# A nanobody against a helix-turn-helix regulator

The target is a helix-turn-helix transcriptional regulator from Microbacteriaceae, possibly one domain of it: MSAPIKPMLMLEPPRRQKTFMGLLTPVQAARSIGVSVPELDAMRVAGNGPAAFALTSRVVRYSPAEVAAWKASQVAS

The starting nanobody, numbered sequentially along its chain: QVQLVESGGGLVQAEGSLRLSCLVSGDISGIYLMGWYRQAPGKQREFVARITALGTINYADSVRGRFTISKDNSKKTLYLQMGSLQPEDTAVYYCRLNYGGGYWGQGTQVTVSS

In silico complex, binder last:
Amino acid sequence: MSAPIKPMLMLEPPRRQKTFMGLLTPVQAARSIGVSVPELDAMRVAGNGPAAFALTSRVVRYSPAEVAAWKASQVAS
Amino acid sequence: QVQLVESGGGLVQAEGSLRLSCLVSGDISGIYLMGWYRQAPGKQREFVARITALGTINYADSVRGRFTISKDNSKKTLYLQMGSLQPEDTAVYYCRLNYGGGYWGQGTQVTVSS
Repeated sequence: MSAPIKPMLMLEPPRRQKTFMGLLTPVQAARSIGVSVPELDAMRVAGNGPAAFALTSRVVRYSPAEVAAWKASQVAS
Repeated sequence: QVQLVESGGGLVQAEGSLRLSCLVSGDISGIYLMGWYRQAPGKQREFVARITALGTINYADSVRGRFTISKDNSKKTLYLQMGSLQPEDTAVYYCRLNYGGGYWGQGTQVTVSS
């Protein structure tokens, strides 16, 4: 059985997650997936990295759930 | 095991609109990410828009505000609504599922005339 993440219904991401304080910084997200921060940024621009949240025009964050989903997508056939 | 079929491309005048569809067939239980890319003549394929299974959406800067990605899980279909089209949007548009071992469609041509 290989259905590790149930697709969310067509609901929006939780707009009031407990707080965005549960989000990862670029350093934390990069460490989690084993790349450098510049590599993570390049992946984000290319659409190949974990989904990002732009808190401001200059501040980007990553949710742990989106990082996990991205990692799962790397091994899905 | 998974197949992707893009449709909805065509010839449209500048400032026009098109809606692209990507029908996914097969076992979708392993699909975490869905997105659109495009390749214009003589250019590298570039990212356009992405939606994750969790519902998070990202756009390339060049299309933000003009394009809208969405999905309909019951129909296994990914959409790209393209508005305010310009000649530089001319490209073959590809739908993609997952990334590191993911799937690509064969593409649908979008041509925007001035």

All structures and effects on binding are computed estimates, and none has been tested experimentally.

## CDR2 and the edges of the site

We begin with Leu54Lys and Thr56Asp in the nanobody's CDR2, which together score far below the starting design. Leu54 rests against the target's Ala65 and Glu66, while Thr56 touches the target's Ala51 and Phe53 and hydrogen-bonds to Glu66. The variant has no reliable placement. Aspartate beside a glutamate is a plausible problem, but we cannot separate the two mutations.

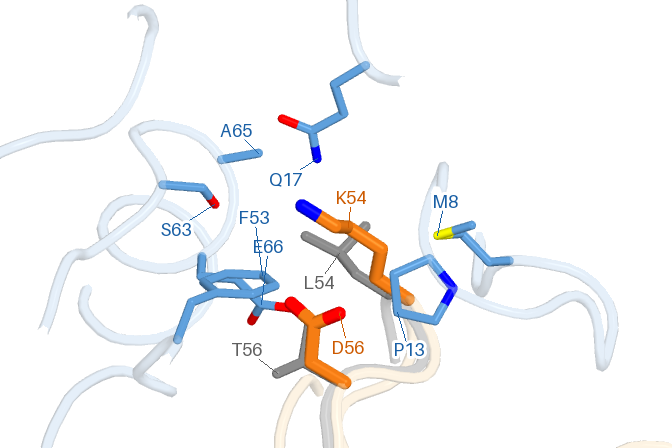
Leu54Lys and Thr56Asp laid onto the earlier pose near target Phe53, Ala65 and Glu66, with old side chains gray, new ones orange and target residues blue. Each close-up shows one of several predicted models, with close polar atoms joined by dashes; the discussion ignores those that don't recur across predictions.

Next come Gly100Asp and Tyr103Gly in CDR3, and the pair lands far below the start. Gly100 only grazes the target's Ser73, and Tyr103 has no lasting contact, yet the modeled binding mode becomes uncertain. Adding charge and removing an aromatic ring might disturb the loop itself.

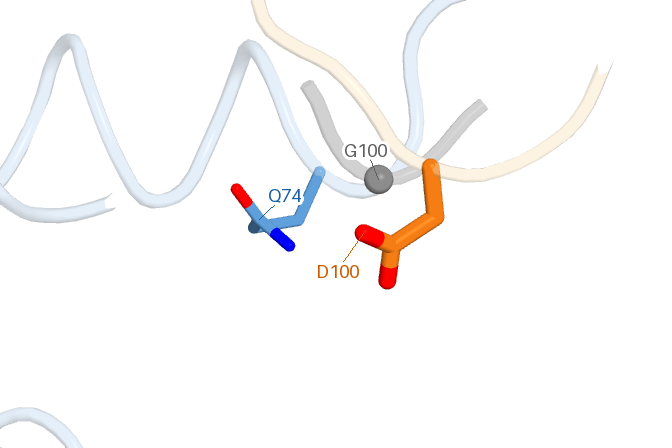
Gly100Asp laid onto the earlier pose, with target Gln74.

Tyr103Leu on its own also scores far below the start, with no dependable pose. No direct contact explains this. Since both replacements remove the ring, we might infer that it helps support CDR3.

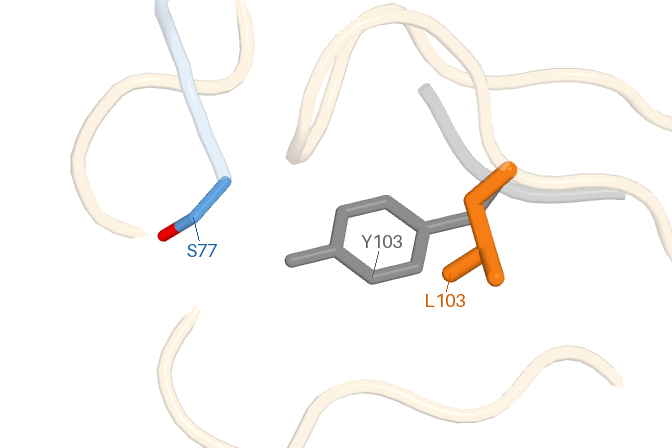
Tyr103Leu laid onto the earlier pose, with target Ser77.

Moving to CDR1, Ser29Val puts the score far below the starting design's. Ser29 makes no consistent contact with the target, so the contacts cannot tell us why the variant fails to settle into place.

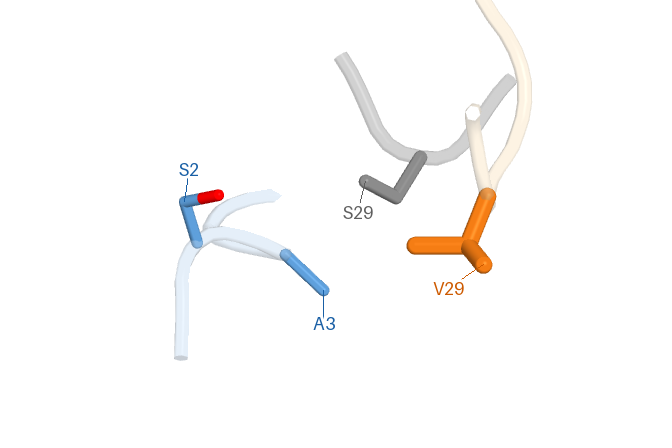
Ser29Val laid onto the earlier pose, with target Ser2 and Ala3.

With Leu54Ala and Gly100Val, the design scores far below the start. Alanine offers less surface to the target's Ala65 and Glu66, and valine restricts the backbone near the target's Ser73. Either could matter, but the predicted complex is too uncertain to say.

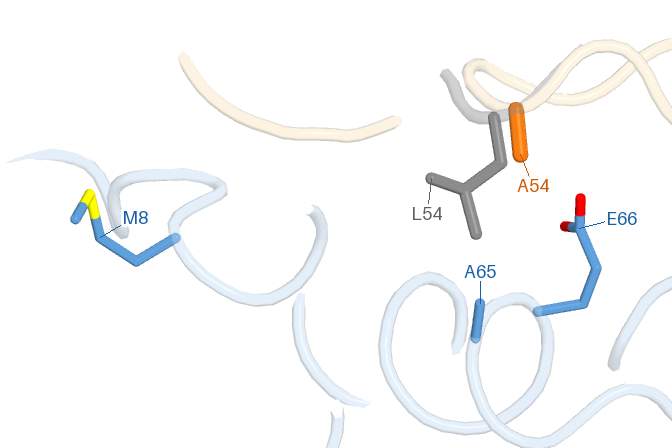
Leu54Ala, with target Met8, Ala65 and Glu66.

Gly100Glu alone scores far below the start as well. Where glycine brushed the target's Ser73, we now have an acidic side chain and no trustworthy pose. Negative charge may be unwelcome this close to the target's C-terminus, though that would not account for valine.

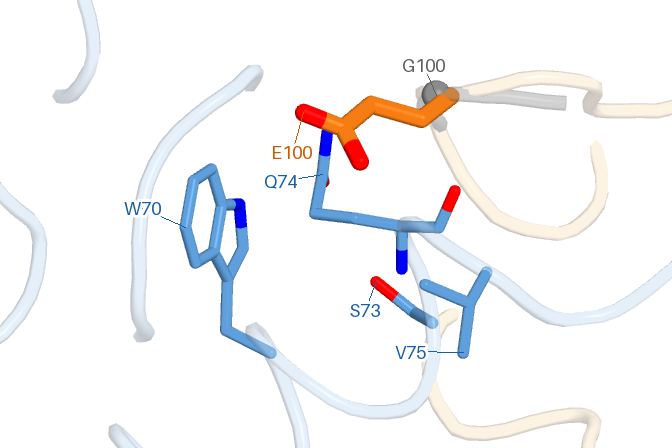
Gly100Glu laid onto the earlier pose, with target Trp70, Ser73, Gln74 and Val75.

## Along the target's C-terminal helix

The next step combines Ile31Pro in CDR1 with Thr52Ser in CDR2, and it scores above the start. Ile31 had no regular partner, whereas proline sits against the target's Ala72. Serine keeps threonine's hydrogen bond to the target's Glu66, with less packing.

The pose also shifts. The nanobody's Leu54 reaches target Ala69, its Tyr99 bonds to the backbone of target Ser77, and its Gly100 forms a backbone-to-backbone hydrogen bond with target Ser73, while its Arg50 leaves target Ala51. A closer fit along the helix may explain the gain. Both mutations carry forward in the best design so far.

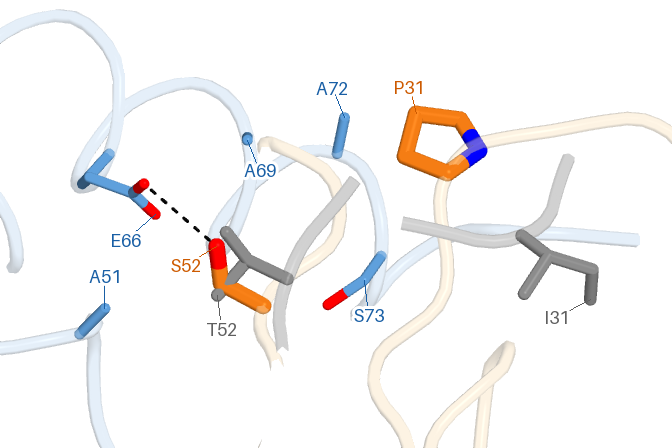
Ile31Pro and Thr52Ser, with target Glu66, Ala69, Ala72 and Ser73.

On that background, Tyr32Trp with Ser52Gly scores far below the best design so far. Tyr32 now only skims the target's Ser73, and Ser52 bonds to the target's Glu66. Glycine removes that hydroxyl, tryptophan adds bulk, and no convincing pose emerges.

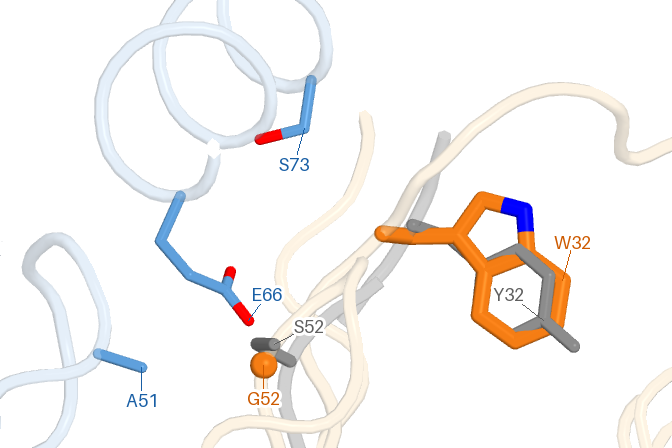
Tyr32Trp and Ser52Gly, with target Ala51, Glu66 and Ser73.

Back in CDR3, Gly100Arg and Gly102Asp lift the score above the best design so far, and we keep both. Arg100 preserves the backbone bond to the target's Ser73, so glycine is not essential here. Position 102 has no persistent contact before or after.

Elsewhere, the nanobody's Pro31 meets target Ala69, and its Arg50 gains contact with target Asn48 and a bond to the backbone of Pro50. Its Tyr37, Leu54 and Tyr99 lose interactions with target Ala46, Ala69 and Ala76, respectively. Positive charge may suit the target's tail, but neither mutation is tested alone.

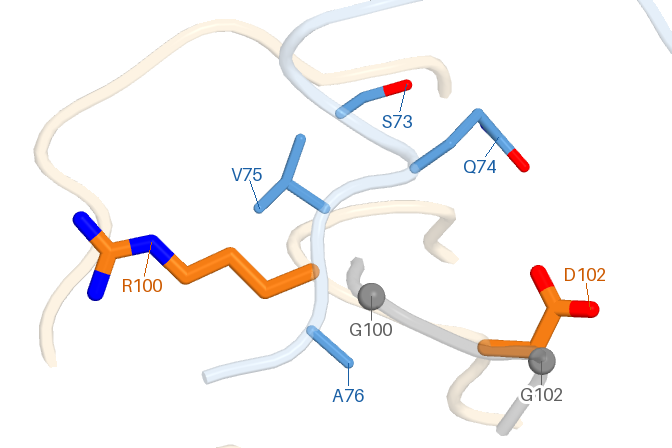
Gly100Arg and Gly102Asp, with target Ser73, Gln74, Val75 and Ala76.

Now take Met34Ile in CDR1 and Asn98Ile in CDR3, which score below the best design so far. Position 34 stays out of contact. Asn98 hydrogen-bonds to the target's Ser73 and Gln74, whereas isoleucine merely leans on Ser73. The nanobody's Arg50 also loses part of its hold on the target. Placing a nonpolar group among polar partners is a likely cost.

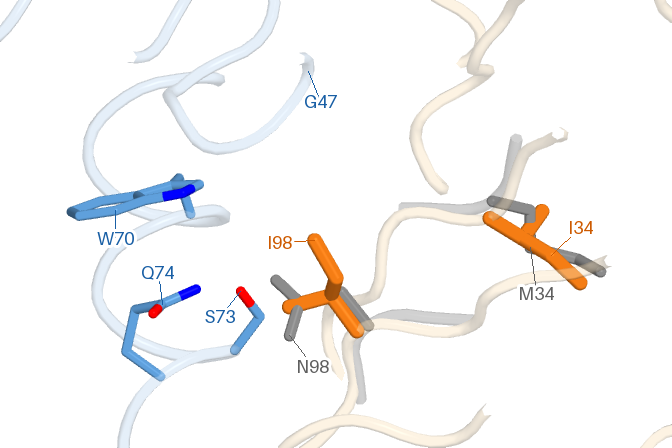
Met34Ile and Asn98Ile, with target Gly47, Trp70, Ser73 and Gln74.

## CDR2 and the target's central loop

Leu54Tyr together with Thr56Leu scores below the best design so far. Both side chains reach further, tyrosine adding the target's Ala69 and leucine the target's Ala52. But Thr56's hydrogen bond to target Glu66 disappears, as does the bond from the nanobody's Arg96 to the backbone of target Gly47. Extra packing apparently does not repay those losses.

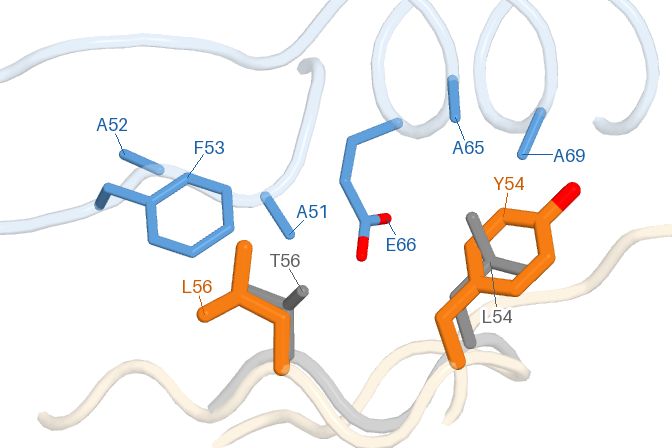
Leu54Tyr and Thr56Leu, with target Ala52, Phe53, Glu66 and Ala69.

For Arg50Trp and Ile57Leu, the score is far below the best design so far. Ile57 hardly meets the target's Ala52, but Arg50 bonds to the target's backbone from Gly47 through Pro50. Arginine can donate to several carbonyls at once, which tryptophan cannot. That makes it the likelier reason this variant finds no reliable pose.

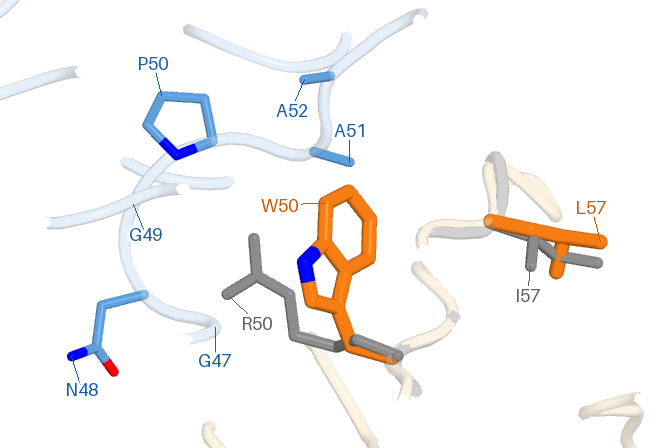
Arg50Trp and Ile57Leu laid onto the earlier pose, with target residues Gly47 through Ala52.

We turn to Asn58Leu, paired with Gly101His in CDR3, and get a score far below the best design so far. Asn58 bonds to the backbone of the target's Ala52, while leucine only brushes that residue and the target's Arg44. Histidine loses glycine's faint contact with target Ser73, and the nanobody's Asn98 loses its bond there. Exposed backbone probably calls for a polar partner at position 58.

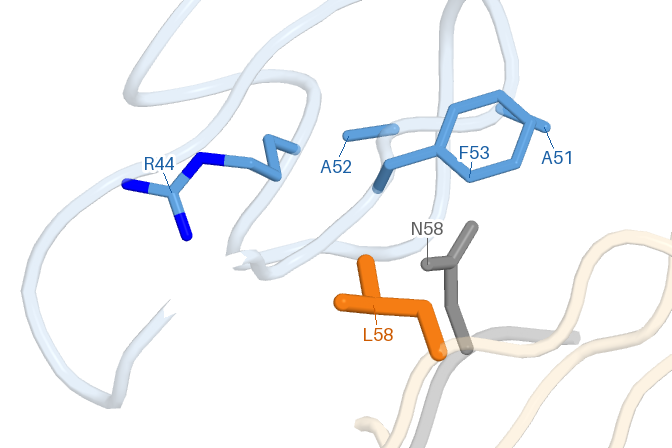
Asn58Leu, with target Arg44, Ala51, Ala52 and Phe53.

Ser52Gly and Asn58Trp score far below the best design so far. Tryptophan covers the target's Arg44, Ala52 and Ala54, but gives up the backbone bond. Glycine loses serine's bond to target Glu66, which instead bonds to the nanobody's backbone at Ala53, Leu54 and Thr56. These new interactions seem a poor substitute for the original side-chain bonds.

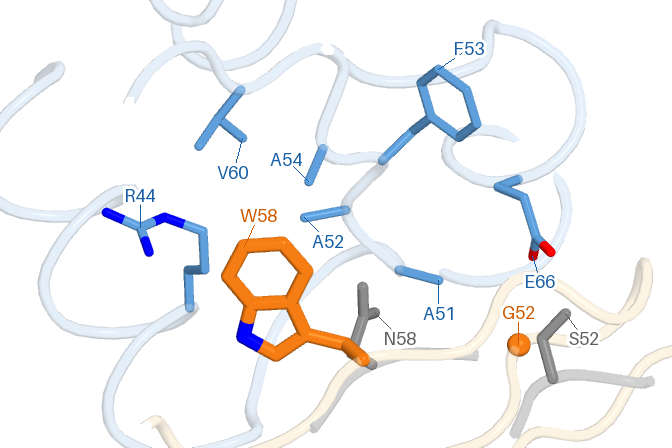
Ser52Gly and Asn58Trp, with target Arg44, Ala52, Ala54 and Glu66.

Combining Gly55Asp with Asn98Ile gives a score far below the best design so far. Isoleucine again cannot supply the bonds to the target's Ser73 and Gln74, and this time the placement is unresolved. Gly55 has no stable contact, so aspartate may act through the shape or charge of CDR2.

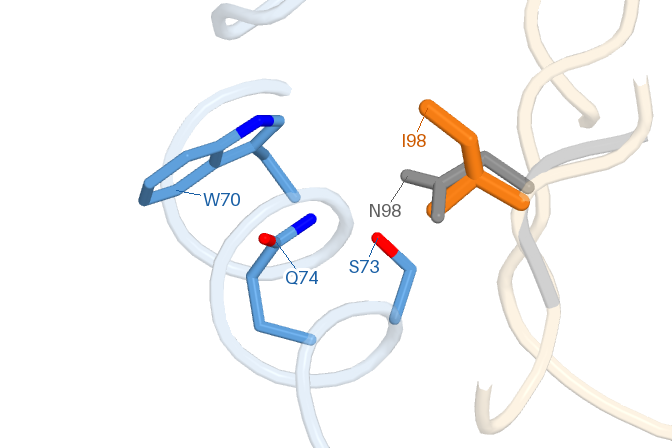
Asn98Ile, with target Trp70, Ser73 and Gln74.

## CDR1 and CDR2 beside the helix

With Leu33Tyr in CDR1 and Leu54Ile in CDR2, the design scores below the best design so far. Leu33 lies against the target's Trp70. Tyrosine keeps that contact, bonds to Trp70's backbone and reaches the target's Ser73, while Ile54 keeps leucine's partners. However, the nanobody's Asn98 loses its bond to Ser73, so the larger ring may be crowding its neighbors.

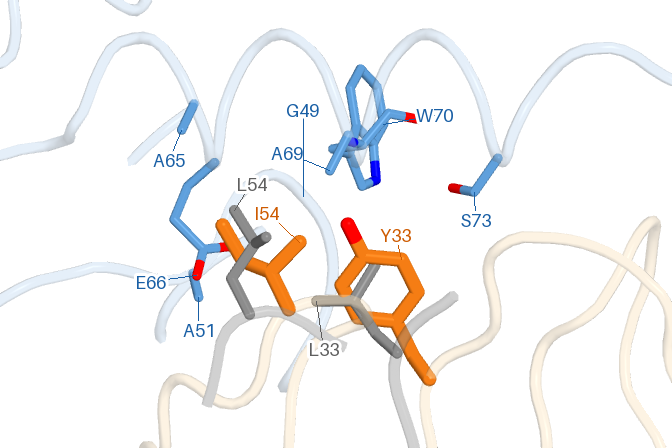
Leu33Tyr and Leu54Ile, with target Ala65, Glu66, Trp70 and Ser73.

Leu33Asn, made alone, scores above the best design so far and is carried forward. It trades contact with the target's Trp70 for a hydrogen bond to the target's Ser73. The nanobody's Pro31 moves from target Ala69 to Ser73, and its Leu54 and Tyr37 regain target Ala69 and Ala46, although its Arg50 gives up some loop interactions. We can credit this mutation, and infer that a compact polar side chain suits the spot.

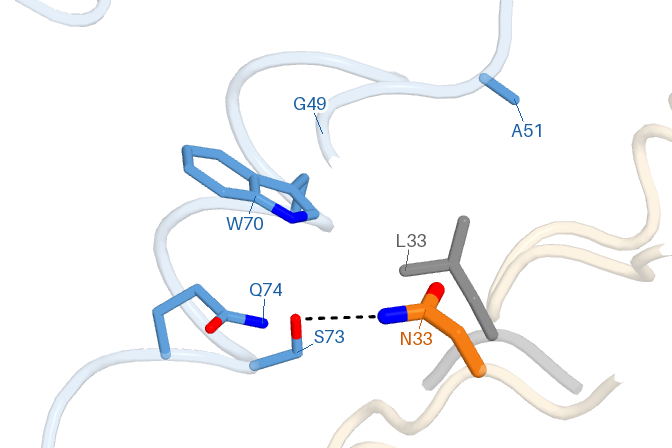
Leu33Asn, with target Trp70, Ser73 and Gln74.

From there, Asn33Trp and Asn98His take the score far below the best design so far. Tryptophan loses the bond to the target's Ser73 and makes only glancing contacts. Histidine keeps the bond to target Gln74 and adds one to Ser73's backbone. Meanwhile, the nanobody's Arg100 loses its backbone bond to Ser73 and its contact with target Val75, and its Arg96 lets go of target Gly47. The added bulk may push CDR3 out of position.

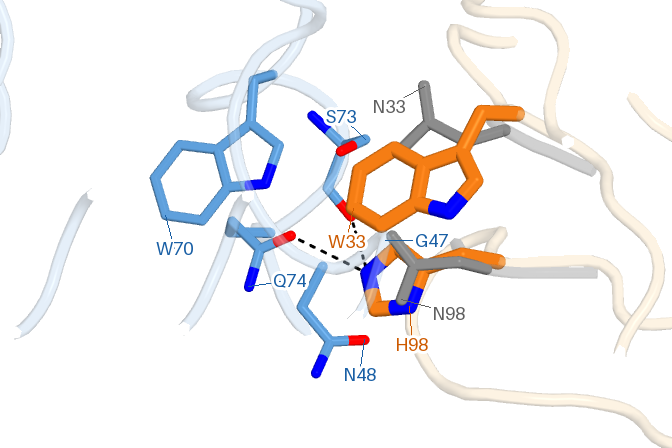
Asn33Trp and Asn98His, with target Gly47, Asn48, Trp70, Ser73 and Gln74.

Leu54Ile with Asn58Asp scores below the best design so far. Isoleucine still touches the target's Ala65 and Glu66 but misses Ala69. Aspartate loses the bond to target Ala52, perhaps because it cannot donate to a backbone carbonyl as asparagine can. The nanobody's Arg50 also leaves target Gly47 and settles against Ala51.

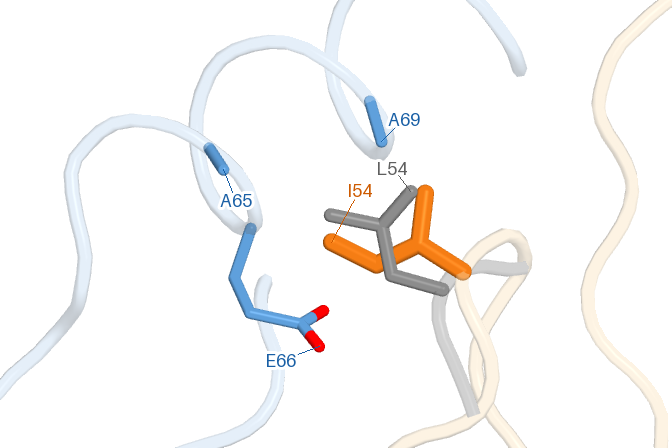
Leu54Ile, with target Ala65, Glu66 and Ala69.

## The assembled interface

The best design overall carries Ile31Pro, Leu33Asn, Thr52Ser, Gly100Arg and Gly102Asp. It scores far above the start, with a confidently predicted interface.

Its sequence is: QVQLVESGGGLVQAEGSLRLSCLVSGDISGPYNMGWYRQAPGKQREFVARISALGTINYADSVRGRFTISKDNSKKTLYLQMGSLQPEDTAVYYCRLNYRGDYWGQGTQVTVSS

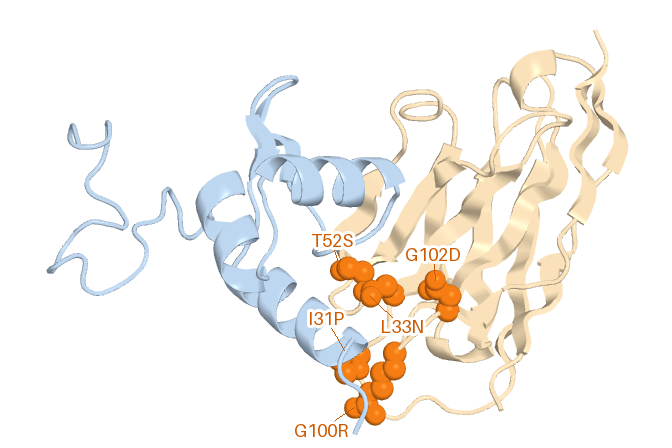
The whole final complex, with the target pale blue, the nanobody pale orange and the side chains that differ from the start as orange spheres.

So what does this target want? At its central loop, the predictions favor hydrogen-bond donors for exposed backbone. The nanobody supplies Tyr37 for target Ala46 and Gly47, Arg50 for Gly47 and Gly49, Arg96 for Gly47 and Asn48, and Asn58 for Ala52. Its framework Phe47 adds an aromatic surface against target Ala46 and Gly47.

Around the target's Glu66, they favor small hydroxyl side chains at nanobody positions 52 and 56, with leucine at 54 covering target Ala65 and Ala69. Further along, the modeled fit suits the nanobody's Pro31 against target Ala72 and Ser73, and its Asn33 and Asn98 bonding to Ser73 and Gln74. Its Arg100 engages the target's Ser73, Val75 and Ser77.

The predictions disfavor nonpolar replacements for these donors, large aromatics at nanobody position 33, acids at 56, 58 or 100, and removing the hydroxyl at 52, although most of that evidence comes from paired mutations. They also favor keeping the nanobody's Ser29 and Tyr103, even though neither steadily touches the target. Across this site, preserving hydrogen bonds tends to score above adding bulk.